# Side-chain swaps in a nanobody against a Deinococcus DUF2283 protein

The starting design is a 118-residue nanobody that sits across the strands of its target, a DUF2283 domain-containing protein from an unclassified Deinococcus. All structures and binding outcomes here are computed, and none is measured.

Target sequence: MEIRIDEQANAAYIRLASGKVHETRTVGEFHVDYARSGKVLGIEILGLRQYLEKHGSIKIPPRLLQQANAA

Starting binder: QVQLVESGGGLVQAGGSLRLSCAASGSTDSIYQMGWYRQAPGKQRDFLAVIRVGDYTTYADSVKGRFTISRDNAKNTAYLQMNSLKVEDTAVYYCAATTQEDPARYYWGQGTQVTVSS

The two are predicted to dock like this:
Amino acid sequence: MEIRIDEQANAAYIRLASGKVHETRTVGEFHVDYARSGKVLGIEILGLRQYLEKHGSIKIPPRLLQQANAA
Amino acid sequence: QVQLVESGGGLVQAGGSLRLSCAASGSTDSIYQMGWYRQAPGKQRDFLAVIRVGDYTTYADSVKGRFTISRDNAKNTAYLQMNSLKVEDTAVYYCAATTQEDPARYYWGQGTQVTVSS
């Protein structure tokens, strides 16, 4: 798992798996990138400062982590 | 590398509309997402809207219902339609893009000034 923060873009990207992004869906306050297989590839938070003010820390739902590890 | 050039900024009356364009050049086949940000004097750069593969769009709450992002893939161009403009929308507007190879690496345009007068 790799977390990249861009302060100027006010965004965080959490890379969970490699692959080509087929689609993106909203899951709560996360923008989740999926492969064609349905595997979770990455998660983006847009509006990171606002997210952290509300939640205190980045809290990834365990189901998304499980979907990134599924074979 | 991706180069971005914004255009369409200017002076507009409150309640008016403006359409911004962002032309991408360089390695445009690898573009994963394009988006719009703005920065008012003395403030941090704020996210406004992004568009991704499959025309997935996301907007900041402050502009939902007033701003619309779109793209023309044949021209490698993203647009921001801004309606019902307010004085607080006054800022330099920046285009941004990331690539599939590195979705976290942001490329930025030079910015275009939008001024909304009352």

Numbering is sequential along each chain, without an antibody scheme. The binder's CDR1 and CDR2 loops meet the target's acidic Asp33 and Glu44, with CDR2 also covering Thr24 to Thr26 and His31. CDR3 lies against target Arg4, Asp6 and Tyr13, while the framework reaches target Leu46 and the helical Gln8, Ala9 and Arg49. Each candidate is compared with the baseline, the best design up to that point.

1. Asparagine in place of binder Arg52 makes essentially no difference to predicted binding. This CDR2 position gives up its salt bridges to target Asp33 and Glu44 but still rests on Thr24. New hydrogen bonds from binder Asp46 to target Asn10 and Gln50 may compensate. The starting design remains the baseline.

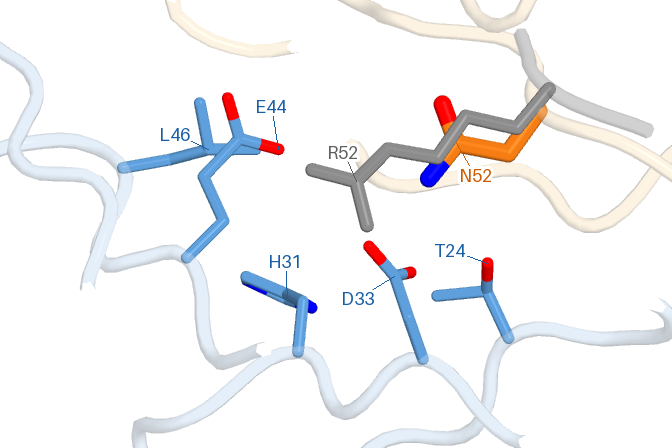
Asparagine (orange) in place of binder Arg52 (gray), with target Thr24, Asp33 and Glu44 (blue). Only one of the repeated predictions is pictured each time, with dashes for its possible hydrogen bonds; the text counts only contacts that most of the models share.

2. Arginine in place of binder Tyr32 is expected to raise affinity. The CDR1 tyrosine lies against target Val21 and hydrogen-bonds to Asp33, whereas arginine forms salt bridges with both Asp33 and Glu44. A positive charge appears to suit this acidic pair, even though binder Arg52 loses its own bridge to Asp33. The swap is carried forward.

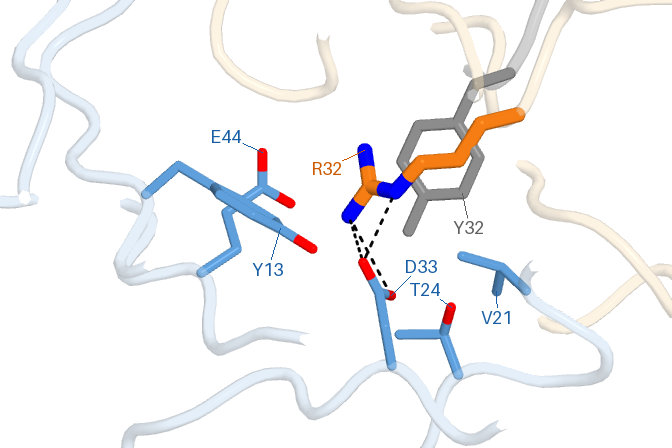
Arginine in place of binder Tyr32, with target Val21, Asp33 and Glu44.

3. Introducing tyrosine in place of binder Arg32 and glycine in place of Thr58 decreases predicted affinity. The reversion removes the salt bridges to target Asp33 and Glu44, and glycine in CDR2 loses most of threonine's packing against target His31. Either loss could contribute, and neither swap is kept.

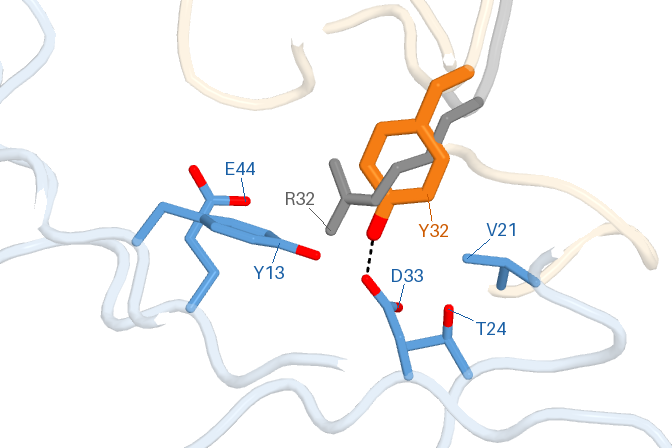
Tyrosine in place of binder Arg32, with target Val21, Asp33 and Glu44.

4. With phenylalanine in place of binder Arg52, the complex is predicted to be tighter. Both side chains contact target Thr24 and His31, but a rigid ring may fit that surface better. Neighboring binder Val53 gains contact with target Val21 and a backbone-to-backbone hydrogen bond with Thr24, although binder Gln33 loses its bond to target Glu44. This candidate becomes the baseline.

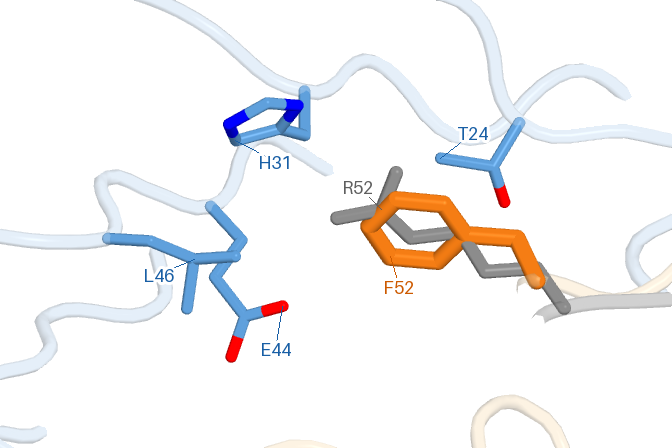
Phenylalanine in place of binder Arg52, with target Thr24 and His31.

5. For the candidate with aspartate in place of binder Arg32, computed affinity declines sharply. The salt bridges to target Asp33 and Glu44 disappear, as does packing against Tyr13, and a negative charge now sits close to Asp33. Repulsion probably compounds the lost attraction. Arg32 stays.

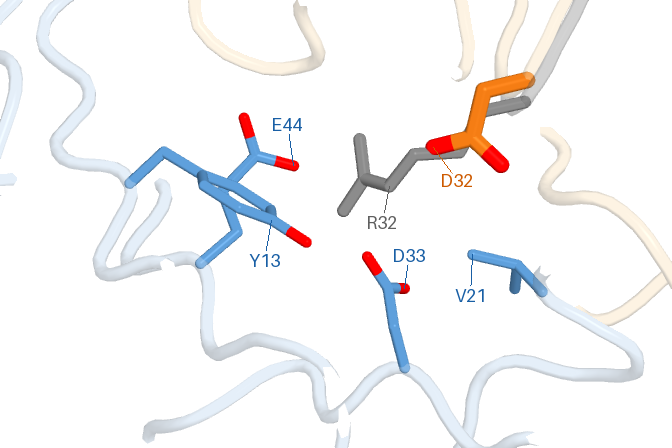
Aspartate in place of binder Arg32, with target Tyr13, Asp33 and Glu44.

6. Lysine in place of binder Gln33 is neutral for predicted binding. Glutamine only grazes target Glu44, while lysine forms a salt bridge with it. Binder Val53, however, loses its backbone bond to target Thr24, which may cancel the gain. The baseline is unchanged.

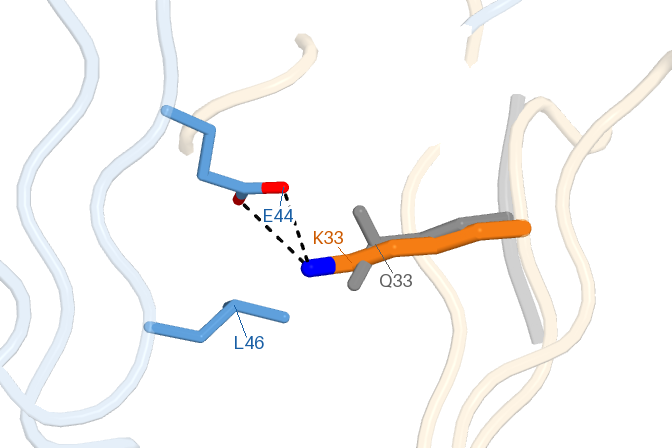
Lysine in place of binder Gln33, with target Glu44 and Leu46.

7. Asparagine in place of binder Tyr106 sends predicted binding steeply downward. The CDR3 tyrosine covers target Asp6, Ala9 and Ala11 and hydrogen-bonds to Glu44. Asparagine instead bonds to target Arg4, and the binder adopts a different pose, suggesting that the ring helps anchor it. The swap is discarded.

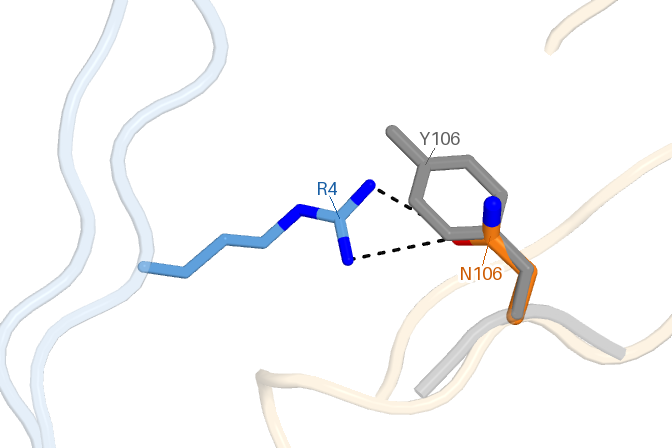
Asparagine in place of binder Tyr106, with target Arg4 and the old binder superimposed on the new pose.

8. Histidine in place of binder Asp102, together with proline in place of Ala104, is expected to lower affinity. Both original residues engage target Arg4, the aspartate through a salt bridge. Histidine instead hydrogen-bonds to target Tyr13 and contacts Arg15, Val21 and Leu41, while proline rests on Tyr13. Losing Arg4 or constraining the loop may outweigh these additions, but the two effects are not separated. Neither swap is kept.

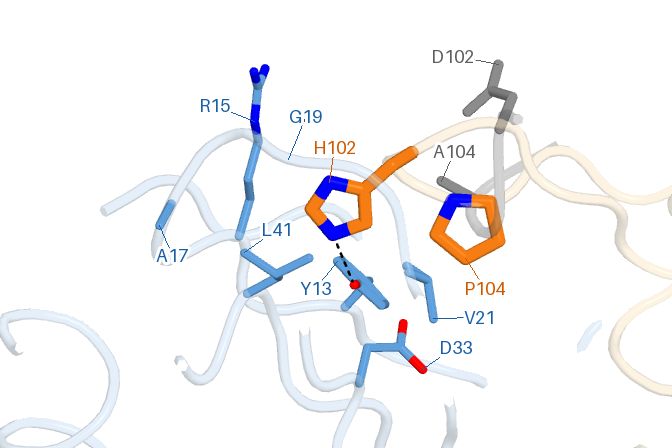
Histidine and proline in place of binder Asp102 and Ala104, with target Tyr13, Arg15 and Val21 and the old binder superimposed on the new pose.

9. Introducing methionine in place of binder Tyr106 greatly decreases modelled affinity. Methionine retains contact with target Ala9 but loses Asp6, Ala11 and the hydrogen bond to Glu44. A flexible hydrophobic chain seems a poor substitute for a broad ring here. The baseline stands.

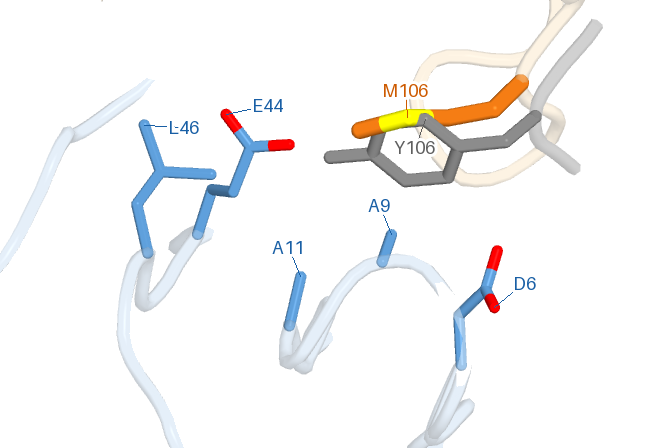
Methionine in place of binder Tyr106, with target Asp6, Ala9, Ala11 and Glu44.

10. With glycine in place of binder Ala104 and phenylalanine in place of Tyr106, the complex is predicted to be tighter. Alanine's packing against target Arg4 dwindles to a light touch. Phenylalanine still covers target Asp6, Ala9 and Ala11, lacks the bond to Glu44, and gains a backbone hydrogen bond to Asp6. Glycine may let the loop settle, but neither swap can be credited alone. Both are carried forward.

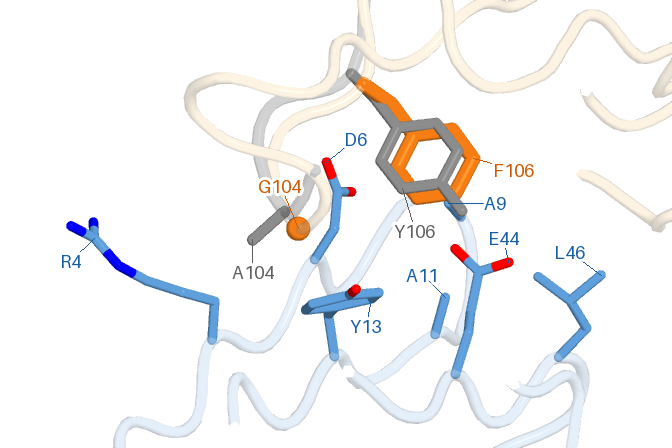
Glycine and phenylalanine in place of binder Ala104 and Tyr106, with target Arg4, Asp6, Ala9 and Ala11.

11. For the candidate with glutamine in place of binder Phe52 and arginine in place of Phe106, predicted affinity declines. Glutamine keeps contact with target Thr24 but loses His31. Arginine forms salt bridges with target Asp6 and Glu44 but no longer covers Ala11. The new charge pairs apparently fail to make up for removing both rings, and the baseline stays.

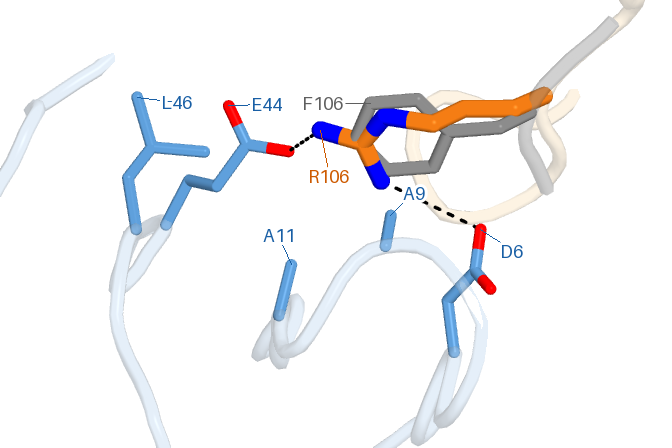
Arginine in place of binder Phe106, with target Asp6, Ala11 and Glu44.

12. Tyrosine in place of binder Phe52 has a neutral effect on computed binding. The ring still lies against target Thr24 and His31 and adds a hydrogen bond to Glu44, while binder Val53 loses its backbone bond to Thr24. Either aromatic residue appears acceptable, and Phe52 is retained.

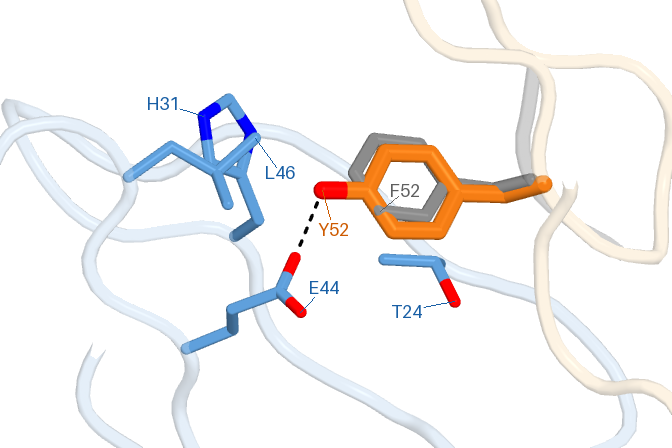
Tyrosine in place of binder Phe52, with target Thr24, His31 and Glu44.

13. Histidine in place of binder Asp102, now alone, leaves predicted binding about level. In this baseline, aspartate only brushes target Arg4 and Arg15, and histidine makes similarly faint contact with Arg15, so little seems to be at stake. Asp102 stays.

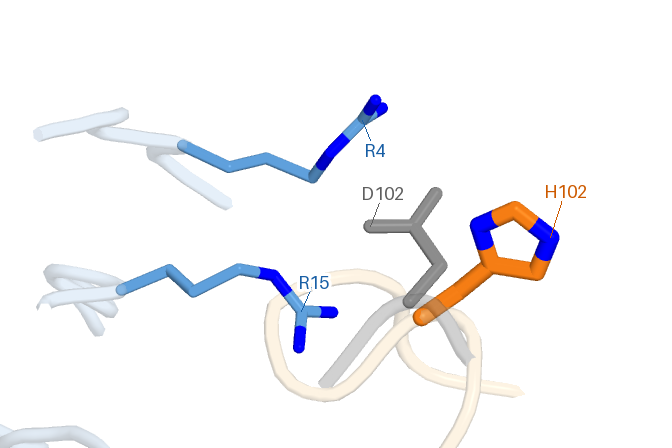
Histidine in place of binder Asp102, with target Arg4 and Arg15.

14. Histidine in place of binder Tyr56 is expected to raise affinity. Tyrosine leans on target Arg25, and histidine keeps that contact while also packing against and hydrogen-bonding to Thr26. Binder Thr58 gains a bond to Thr26 too, suggesting that the smaller polar ring seats CDR2 better along this strand. This candidate becomes the baseline.

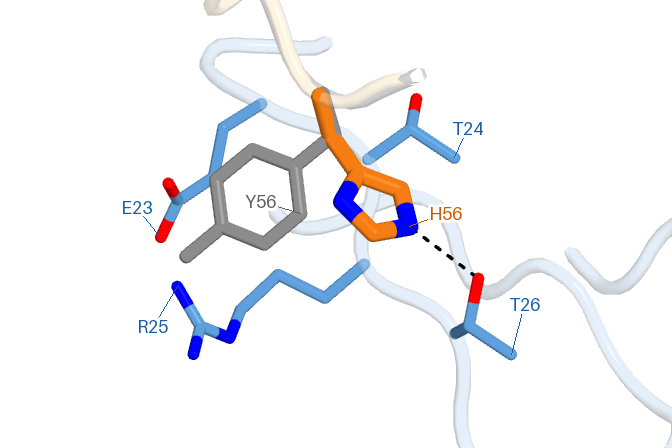
Histidine in place of binder Tyr56, with target Arg25 and Thr26.

15. Introducing tryptophan in place of binder Pro103 leaves modelled affinity largely unchanged. Tryptophan keeps proline's contacts with target Tyr13 and Arg15 and extends to Glu2 and Arg4. Possibly offsetting this, binder Glu101 loses its backbone bond to target Arg15, and binder Asp102 its salt bridge to Arg4. Pro103 is retained.

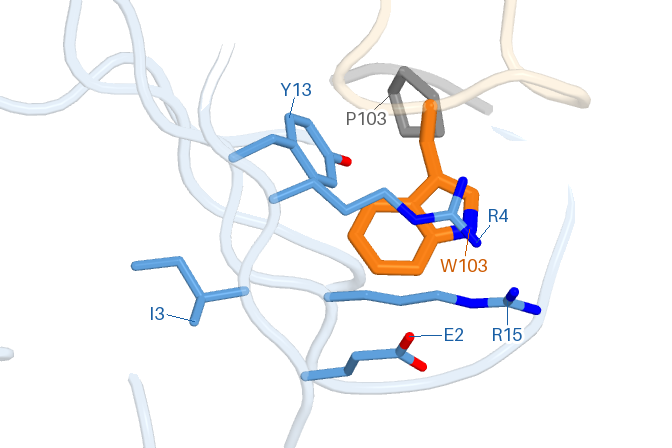
Tryptophan in place of binder Pro103, with target Glu2, Arg4, Tyr13 and Arg15.

16. With serine in place of binder Phe52 and lysine in place of Phe106, the complex is predicted to be much looser. Serine hydrogen-bonds to target Glu44 and lysine pairs with Asp6, but the rings' packing against target Thr24, His31, Ala9 and Ala11 is gone. Polar links again seem inadequate replacements, though each swap's share is unknown. Both are discarded.

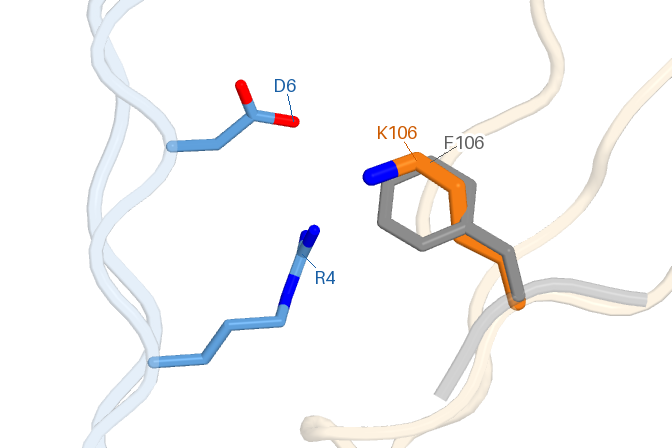
Lysine in place of binder Phe106, with target Arg4 and Asp6 and the old binder superimposed on the new pose.

17. For the candidate with lysine in place of binder Phe52, computed affinity falls sharply. Lysine still contacts target Thr24 and His31 and adds a salt bridge to Glu44, yet binder His56 and Thr58 both lose their hydrogen bonds to target Thr26. The ring may therefore help position the rest of CDR2. Phe52 stays.

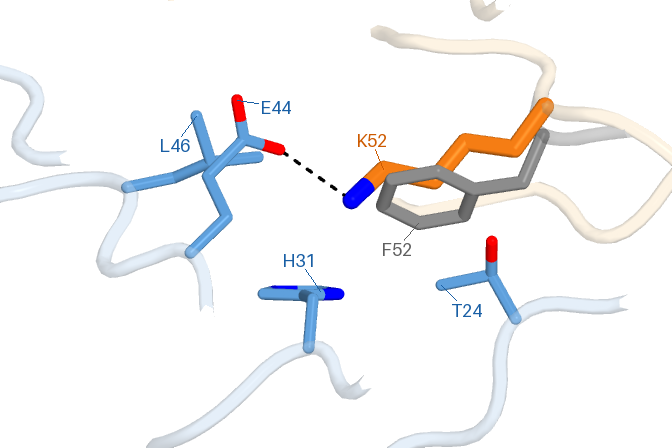
Lysine in place of binder Phe52, with target Thr24, His31 and Glu44.

18. Glutamate in place of binder Gly104 is unfavorable for predicted binding. Where glycine makes little contact, glutamate lies against target Arg4 and Tyr13 and forms a salt bridge with Arg15. However, binder Asp102 loses its bridge to target Arg4, and binder Phe106 its backbone bond to target Asp6, suggesting that the larger side chain disturbs the loop. The baseline stands.

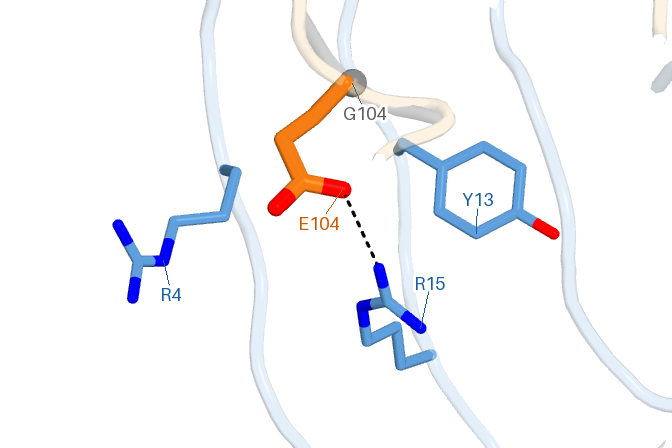
Glutamate in place of binder Gly104, with target Arg4, Tyr13 and Arg15.

19. Serine in place of binder Gln33 produces no clear shift in predicted binding. Glutamine only skims target Glu44 and Leu46, and serine makes no consistent contact, so this side chain probably contributes little. The swap is not adopted.

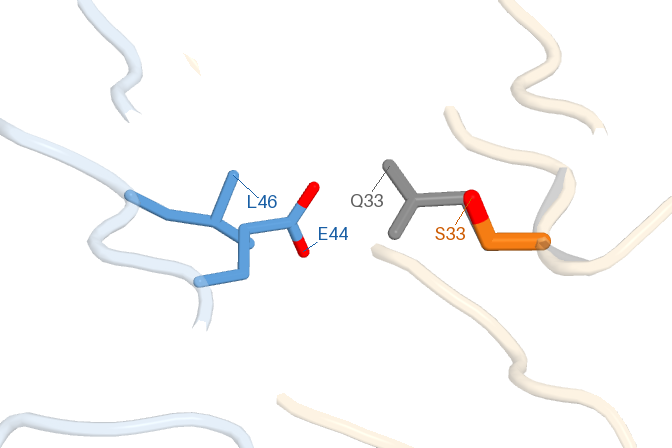
Serine in place of binder Gln33, with target Glu44 and Leu46.

The best design overall is candidate 14, which differs from the start by carrying Arg32, Phe52, His56, Gly104 and Phe106. It is predicted to bind far better than the starting design, and its interface is modelled with confidence.

Final binder: QVQLVESGGGLVQAGGSLRLSCAASGSTDSIRQMGWYRQAPGKQRDFLAVIFVGDHTTYADSVKGRFTISRDNAKNTAYLQMNSLKVEDTAVYYCAATTQEDPGRFYWGQGTQVTVSS

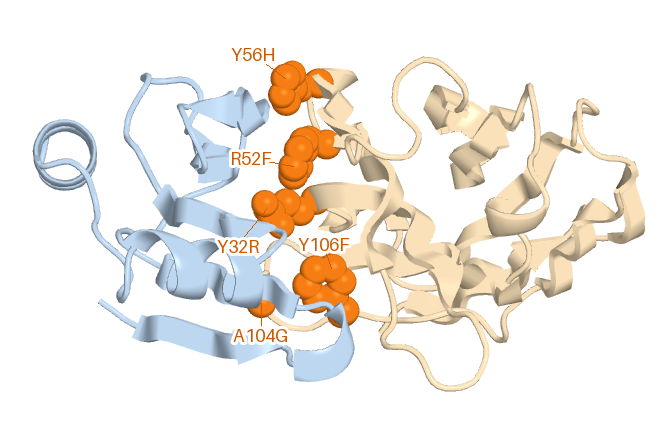
The whole final complex, with the target pale blue, the binder pale orange and the side chains that differ from the start as orange spheres.

Against this target, the predictions favor arginine at binder position 32, paired with target Asp33 and Glu44, and aromatic rings at two sites: position 52 against target Thr24 and His31, and position 106 over target Asp6, Ala9 and Ala11. They also favor histidine at 56, bonded to target Thr26, and glycine at 104 in combination with phenylalanine at 106. The backbone of binder Val53 pairs with target Thr24, and framework contacts with target Gln8, Ala9, Leu46 and Arg49 extend the interface. Binder positions 33, 102 and 103 tolerate the single swaps tried, without gain.

The predictions disfavor a negative charge at binder position 32, glutamate at 104, and nonaromatic replacements for the rings at 52 and 106. An added salt bridge brings no predicted benefit in the candidates where it comes at the cost of those rings or of nearby backbone hydrogen bonds.